A nanobody against a bacterial flavoprotein domain

The surface covered by this nanobody lay on a bacterial flavoprotein domain-containing protein. It comprised a largely hydrophobic strand near the start of the chain, the adjoining loops, and nearby helices bearing both nonpolar and acidic side chains. All structures and binding outcomes described here were computed, not measured.

Target sequence: MFDILVLLPCTGNTIAKLANGITDTPALMAAKAHLRNNRPLLISLSTNDALGMNMKNIGILMNTKHIFFIPFAQDNPGKKPNSMISHTELLIPSIEAALEGRQIQPVIGGAPCVE

Starting nanobody: DVQLVESGGGLVHPGGSLRLSCAASGRTFGNFRMGWFRQAPGKDREFVAAISAGGGSTYYADSVQGRFTISRDNDKNSVYLQMNSLKPEDTAVYYCAALRVRVLDGMLGVKTYWGRGTQVTVSS

This is the structural model for those sequences.
Amino acid sequence: MFDILVLLPCTGNTIAKLANGITDTPALMAAKAHLRNNRPLLISLSTNDALGMNMKNIGILMNTKHIFFIPFAQDNPGKKPNSMISHTELLIPSIEAALEGRQIQPVIGGAPCVE
Amino acid sequence: DVQLVESGGGLVHPGGSLRLSCAASGRTFGNFRMGWFRQAPGKDREFVAAISAGGGSTYYADSVQGRFTISRDNDKNSVYLQMNSLKPEDTAVYYCAALRVRVLDGMLGVKTYWGRGTQVTVSS
């Protein structure tokens, strides 16, 4: 069993399924098992409807114990106003924070401050 | 599996320096992200420093920033922690840690490995 699982990339469909308890893929089954063992799950979100239909699902996951996020932001607000993507350069610091039970900050719109 | 063996701990006066070493056994050392953690008596284990697999990126806890330097030598399968300007609050057992990242279908699995620890005591 891994100490932490990272959903990378975590797409809009995966976000919605996870938030609603659907485990119809190997990744979702692994994520559910990991959370049942009180182990951290780290989400690297990448979706073009983050500020649309998936906003509620992201909110559910952000308010879920043992779920942490790699910091994320809008990638193209002019052409893709609802799209958000993670700062994947922060993967390692995000893993280290999640293993300590902490959400790395700032989680939304943050500029990289460590690698 | 990988095995990690720390060395270089000891007794030092405040303001002094120590260099910790961690020797790793295993065929894939260059794929591991390496770090140092410490645990003082009666306290939770805390993060100290981390270094990327290639050695190009480092990260430090606020409490040691500017005083400690992590480095690695992939030819010697070793990671180091240079500790300068030591304080009594740095007294702890120091653990070397390795993070193995495995790419899985649609996700990354991370496994952590720990050494046995080496005692660092900073005292008059």

Residues are numbered sequentially along each chain, not by an antibody scheme. At the start, the binder's CDR3 loop ran alongside the target strand, making backbone hydrogen bonds from L108 to target V6 and from V110 to target D3 and I4. Binder M107 lay against target L5, L7, A27 and A30, while R33 in CDR1 met target I92 and framework F47 met target E96. Each step mutated the incumbent, the best design so far, and was judged against it.

Step 1 introduced L104I/L108T/G109A in CDR3 and ranked far worse. Binder L104 had touched target F2, L108 had rested on target V6 and L8, and G109 had only grazed the strand region. The variant could not be placed reliably, leaving no new contacts to inspect. A small polar threonine may have suited the hydrophobic strand poorly, but its effect was not isolated.

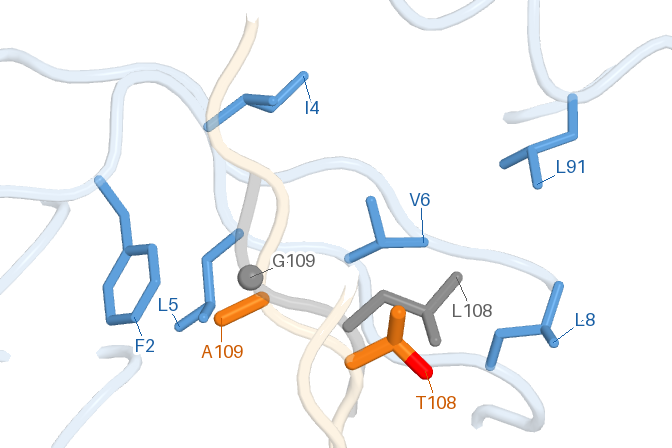
Binder L108T/G109A, with old side chains in gray, new ones in orange, and target F2, I4, L5, V6, L8 and L91 in blue. Dashes in these pictures mark polar contacts in a single prediction; the text follows the consensus of the predictions, so the two can differ.

Step 2, R33Y/V101L/T112H, came out ahead in the prediction and became the incumbent. Y33 touched target I92 as the arginine had, and CDR3 position 101 still lacked a steady contact. Further along CDR3, H112 kept the threonine's hydrogen bonds to target D3 and added hydrogen bonding and packing with target E96. Binder L99 also gained contact with target I92. A histidine spanning these acidic residues was a plausible benefit, though any of the mutations could have contributed.

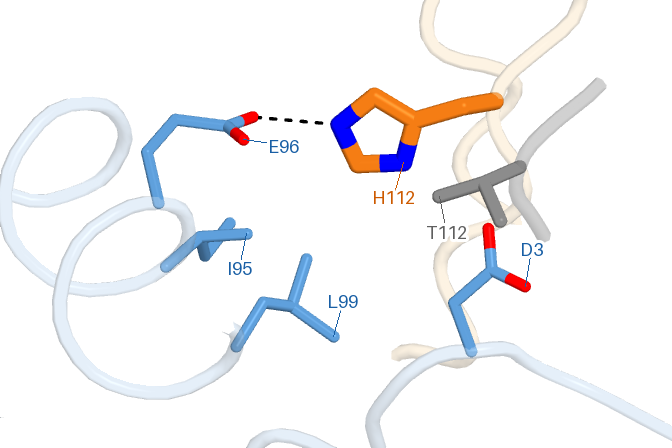
Binder T112H with target D3, I95, E96 and L99.

In step 3, V110F, predicted affinity fell. The phenylalanine retained the backbone bonds and the contacts with target I4 and I95, and also reached target V6, but binder L99 lost target I92. The ring may have been too bulky to fit without shifting its neighbors.

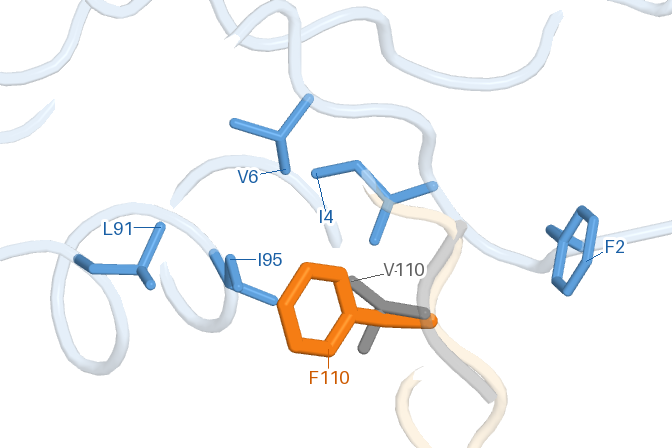
Binder V110F with target F2, I4, V6, L91 and I95.

Step 4 paired CDR2 and CDR3 mutations, Y59F/L108G, and the predicted effect was strongly negative. F59 preserved the tyrosine's packing against target E89, I92 and P93. G108 kept its backbone bond to target V6 but had no side chain to cover target L8, and binder R102 and L104 both left target F2. The contacts pointed toward the glycine, which removes hydrophobic surface and loosens a backbone, without clearing Y59F.

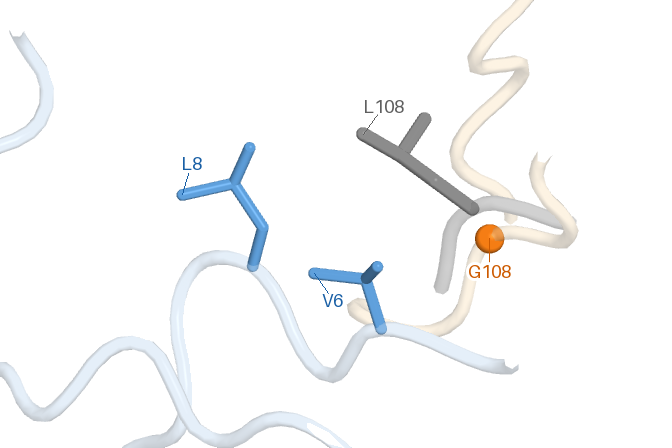
Binder L108G with target V6 and L8.

Step 5, H112N, ranked worse. The asparagine held the backbone bond to target D3 but lost the side-chain bonds to D3 and E96, settling against target L99. New contacts from binder L99 to target I95 and from binder W114 to target E96 did not compensate. This single mutation suggested that polarity alone was insufficient and that the histidine's reach mattered.

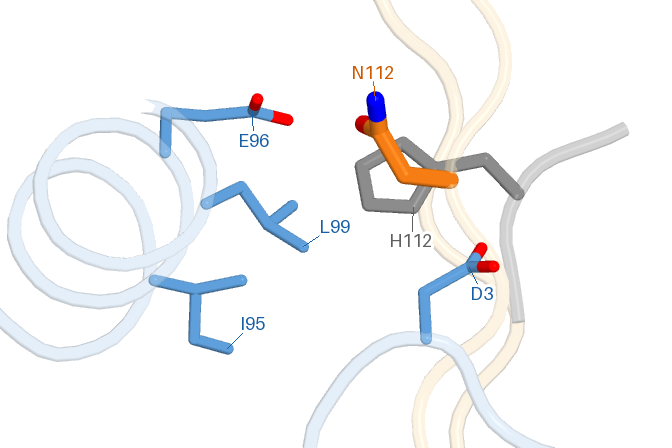
Binder H112N with target D3, I95, E96 and L99.

With L104Y/G109Y/V110I, step 6 came out behind in the prediction. Y109 gained packing against target F2 and L5, I110 kept the valine's contacts, and binder L108 reached target L91. On the other hand, Y104 lost the leucine's contact with target F2, and binder M107 lost target L7. These mixed changes did not reveal which mutation was costly.

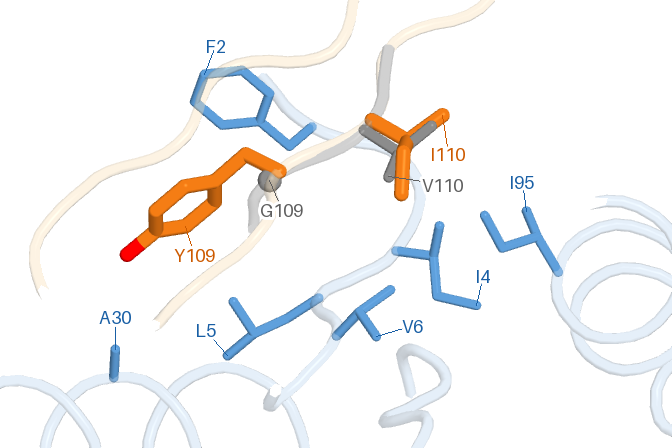
Binder G109Y/V110I with target F2, I4, L5, V6, A30 and I95.

Step 7 made Y33N/L108E, and predicted affinity fell steeply. Y33 had covered target I92 and L108 had covered target L8, whereas the variant had no dependable docked arrangement. Both mutations put polar groups opposite nonpolar ones. Burying a glutamate without a compensating charge is generally expensive, though losing the aromatic ring may also have mattered.

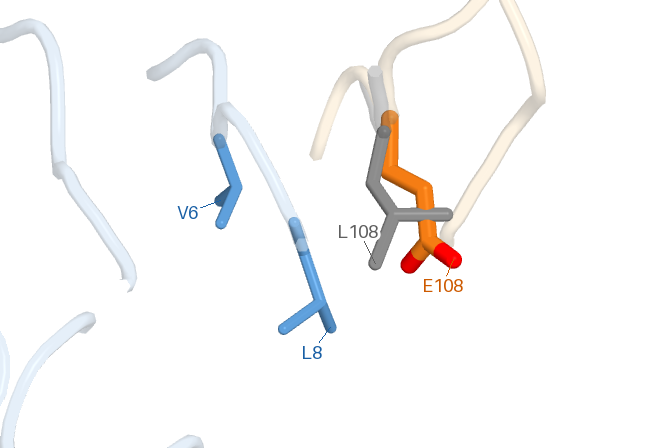
Binder L108E with target V6 and L8.

Step 8, Y33M/L99P/V110I, ranked far worse. Binder Y33 and L99 had shared target I92, and V110 had paired with the strand, but the new complex was too uncertain to interpret. V110I had been compatible with docking in step 6. Proline, which restricts the backbone and lacks an amide hydrogen, was a likelier suspect at the base of CDR3.

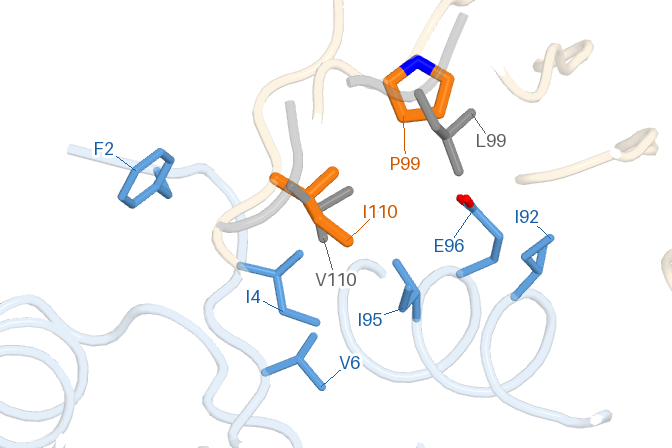
Binder L99P/V110I with target F2, I4, V6, I92, I95 and E96.

The predicted effect of step 9, L99K alone, was strongly negative. The binder's leucine had leaned on target I92, and with lysine no reliable binding mode emerged. Although target E96 was nearby, the position apparently needed a nonpolar side chain more than a complementary charge.

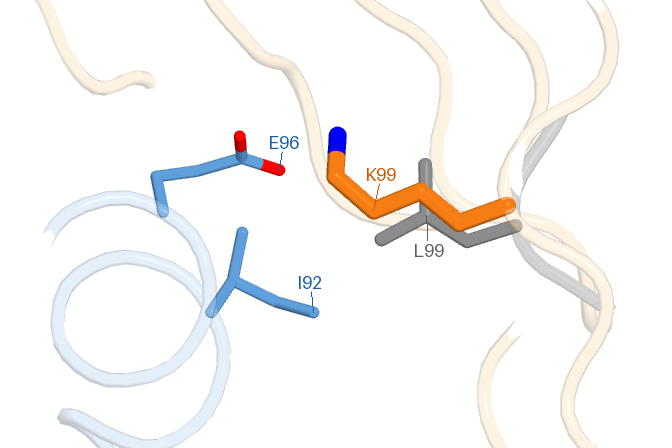
Binder L99K with target I92 and E96.

Step 10, Y59N, came out behind in the prediction. The tyrosine's packing across target E89, I92 and P93 gave way to a hydrogen bond with the E89 backbone. Binder H112 lost its side-chain bonds to target D3 and E96 and touched target L99, while binder K111 bonded to the backbone of target M1. Such distant changes suggested that the ring helped set the whole nanobody's orientation.

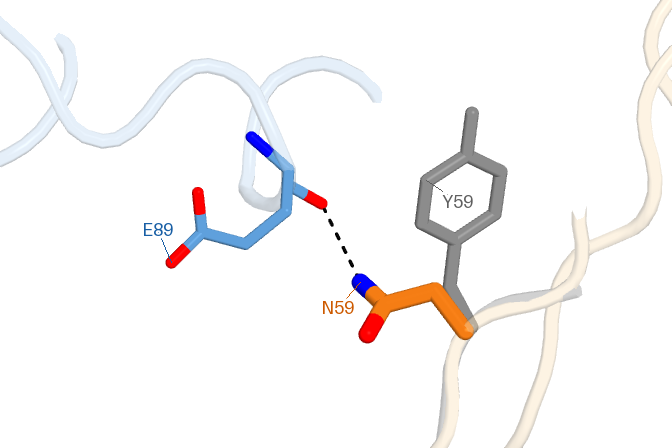
Binder Y59N with target E89, the old binder laid onto the new pose.

Step 11 brought D105N/G106F/V110R into CDR3 and ranked far worse. D105 had only brushed target P26 and A27, and G106 had skimmed target L7, L8 and P9, while V110 had nestled against target I4 and I95. No trustworthy placement remained. A long, charged arginine in that nonpolar site was a reasonable explanation, as was crowding from replacing the glycine.

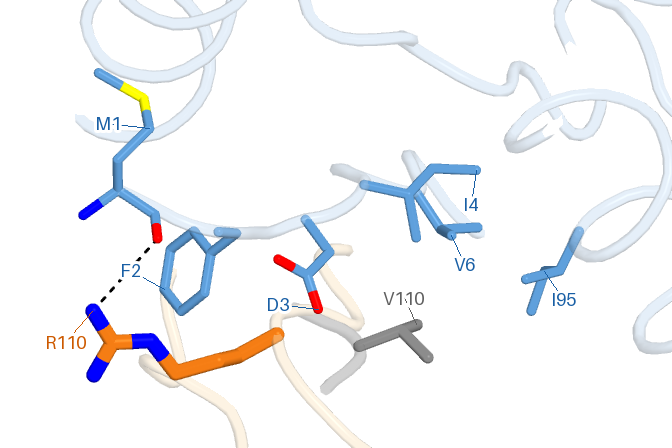
Binder V110R with target M1, F2, D3, I4, V6 and I95.

In step 12, L99G/G109N, predicted affinity fell sharply. Again the binder's position was unresolved. Glycine removed the side chain that had met target I92, and asparagine put a polar group where G109 had lain near target F2, I4 and L5. Either could have undermined hydrophobic packing.

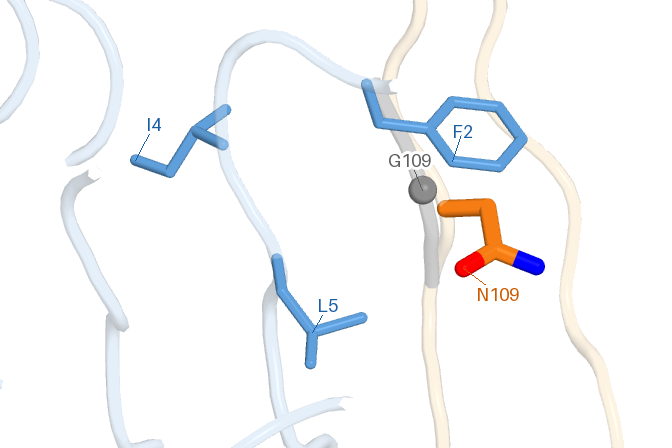
Binder G109N with target F2, I4 and L5.

Step 13, L108I/G109L, ranked better, and both mutations were carried forward. I108 kept the backbone bond to target V6 and now packed against V6 as well as L8. L109 lay on target F2 and L5, which the glycine had scarcely reached. Binder L104 lost target F2 and binder M107 lost target L7, but fuller nonpolar coverage at the mutated positions appeared to outweigh this. Neither mutation was tested alone.

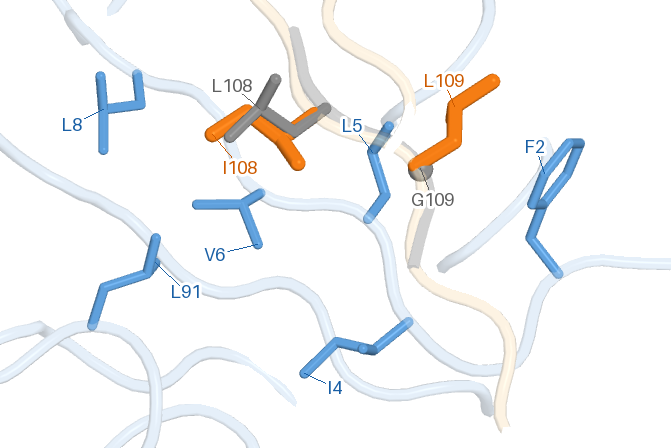
Binder L108I/G109L with target F2, I4, L5, V6, L8 and L91.

With L99I in step 14, predicted affinity rose greatly, giving a new incumbent. The residue's own contacts did not explain this: I99 gave up target I92 and only grazed target E96, and binder L109 lost target L5. However, binder Y33 gained a hydrogen bond to target E96. Isoleucine branches closer to the backbone than leucine, and may have helped indirectly by repositioning the base of CDR3 and the tyrosine.

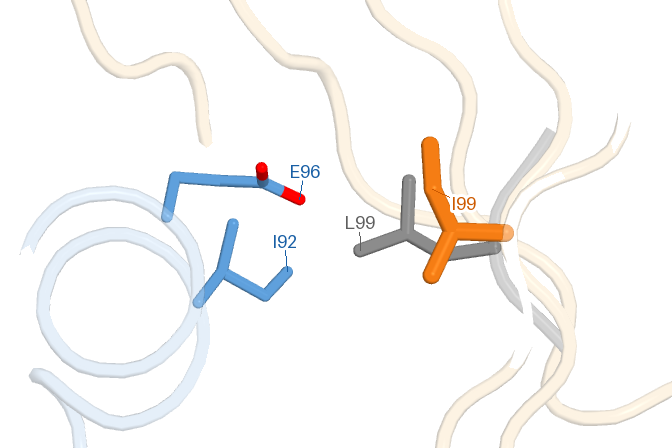
Binder L99I with target I92 and E96.

Step 15, Y59R/L101G, came out far behind in the prediction. In the incumbent, Y59 bonded to the backbone of target E89 and covered I92 and P93, while L101 lightly touched target L91 and I95. The variant could not be docked with confidence. Loss of the ring, a more flexible CDR3, or both may have been responsible.

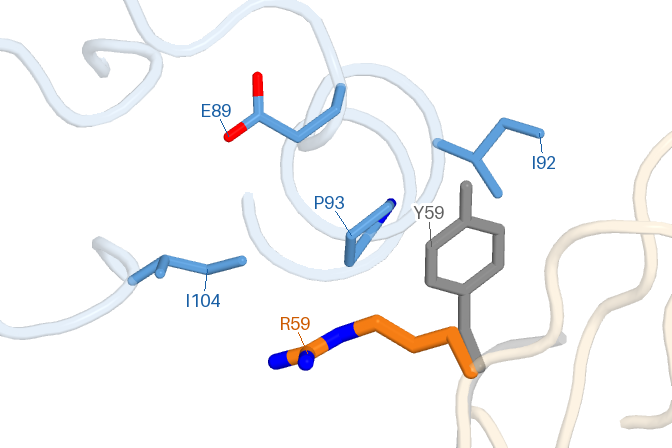
Binder Y59R with target E89, I92, P93 and I104, the variant laid onto the earlier design's pose.

For step 16, V103P/H112V, the predicted effect was strongly negative. CDR3 position 103 had no steady contact before or after. V112 kept the backbone bond to target D3 and rested on target D3 and L99, but could not make the histidine's side-chain bonds. Framework F37 gained target L99, while binder Y33 and Y59 lost their bonds to target E96 and E89. The polar network seemed to unravel together, although the proline could also have distorted the loop.

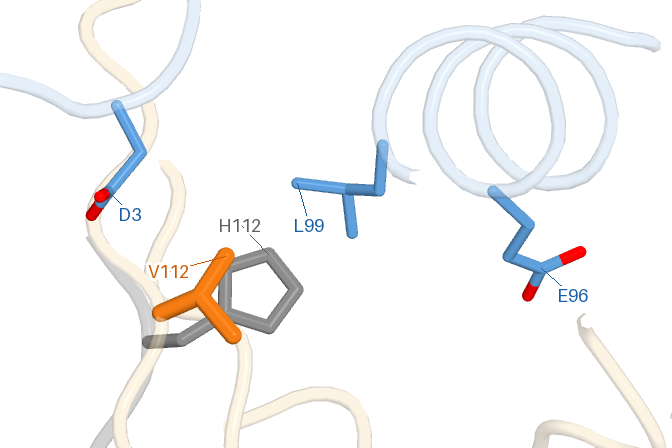
Binder H112V with target D3, E96 and L99.

Step 17 combined L101F/R102D/H112V and ranked far worse. F101 gained packing against target I92 and I95, D102 grazed target F2 where the arginine had no steady contact, and binder K111 formed a salt bridge with target D3. Yet the hydrogen bonds lost in step 16 vanished again, and binder F37 moved from target E96 to target L99. The repeated pattern implicated the shared H112V without isolating it.

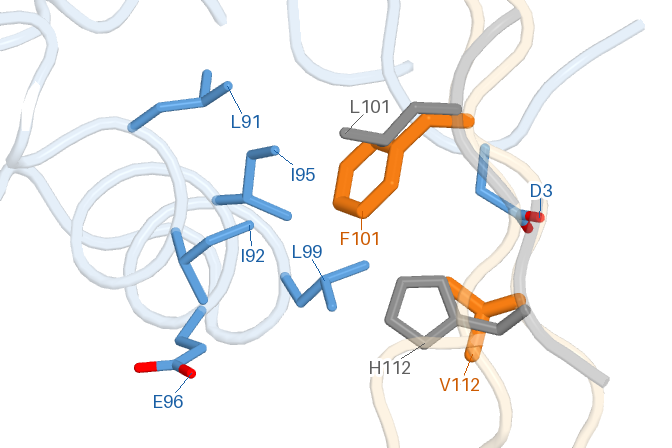
Binder L101F/H112V with target D3, L91, I92, I95, E96 and L99.

Step 18 was Y59K, and predicted affinity fell a long way. The lysine kept contact with target P93 but lost target I92 and the bond to the E89 backbone, and binder Y33 lost its bond to target E96. A flexible, charged chain was apparently a poor substitute for a flat ring, even beside a glutamate.

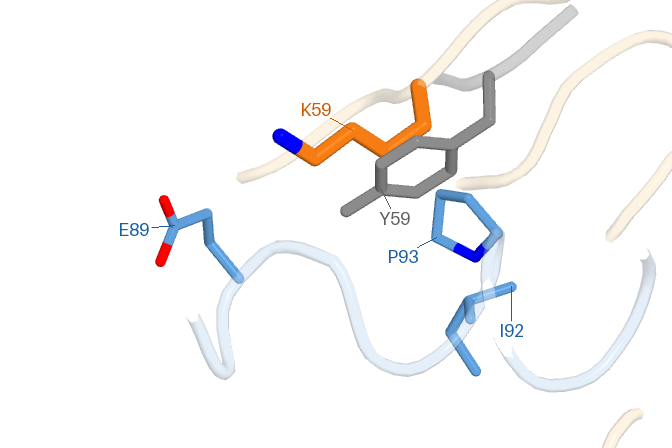
Binder Y59K with target E89, I92 and P93.

The best design overall was the incumbent from step 14, carrying R33Y/L99I/V101L/L108I/G109L/T112H. It ranked far better than the starting nanobody, and its interface was predicted with confidence.

Final nanobody: DVQLVESGGGLVHPGGSLRLSCAASGRTFGNFYMGWFRQAPGKDREFVAAISAGGGSTYYADSVQGRFTISRDNDKNSVYLQMNSLKPEDTAVYYCAAIRLRVLDGMILVKHYWGRGTQVTVSS

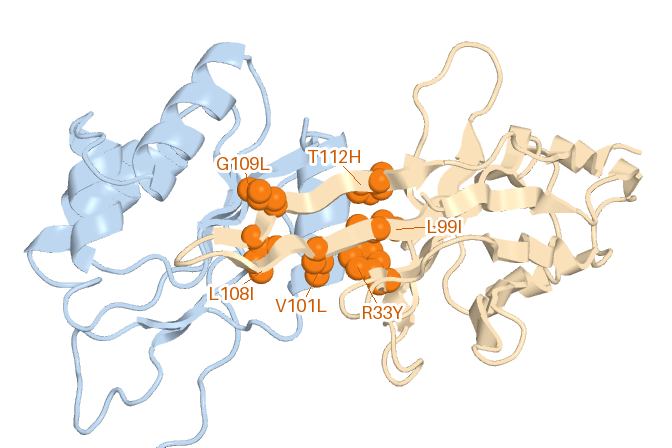
The final complex, with the target in pale blue, the binder in pale orange, and side chains that differ from the start as orange spheres.

Against this target, the predictions favored a CDR3 paired backbone to backbone with the strand region: binder G106 with target L8, I108 with target V6, and V110 with target D3 and I4. Nonpolar side chains completed the fit, with binder M107 on target L5 and A27, I108 on target V6 and L8, L109 on target F2, and a compact V110 on target I4 and I95. Phenylalanine at 110 ranked worse, and every combination placing a polar or charged residue at 108 to 110 ranked far worse.

On the helical side, the predictions favored side chains that combined a ring with hydrogen bonding. Binder Y33 and Y59 both covered target I92 while bonding to target E96 and the E89 backbone respectively, and H112 linked target D3 and E96. Framework F37 and F47 also lay against target E96, with the F47 backbone bonding to target E100. Binder position 99 did best with isoleucine, probably as a support for its neighbors. The changes to avoid were lysine at binder 59 or 99, despite the acidic surroundings, removal of the ring at 59, and replacements at 112 that gave up the link between target D3 and E96.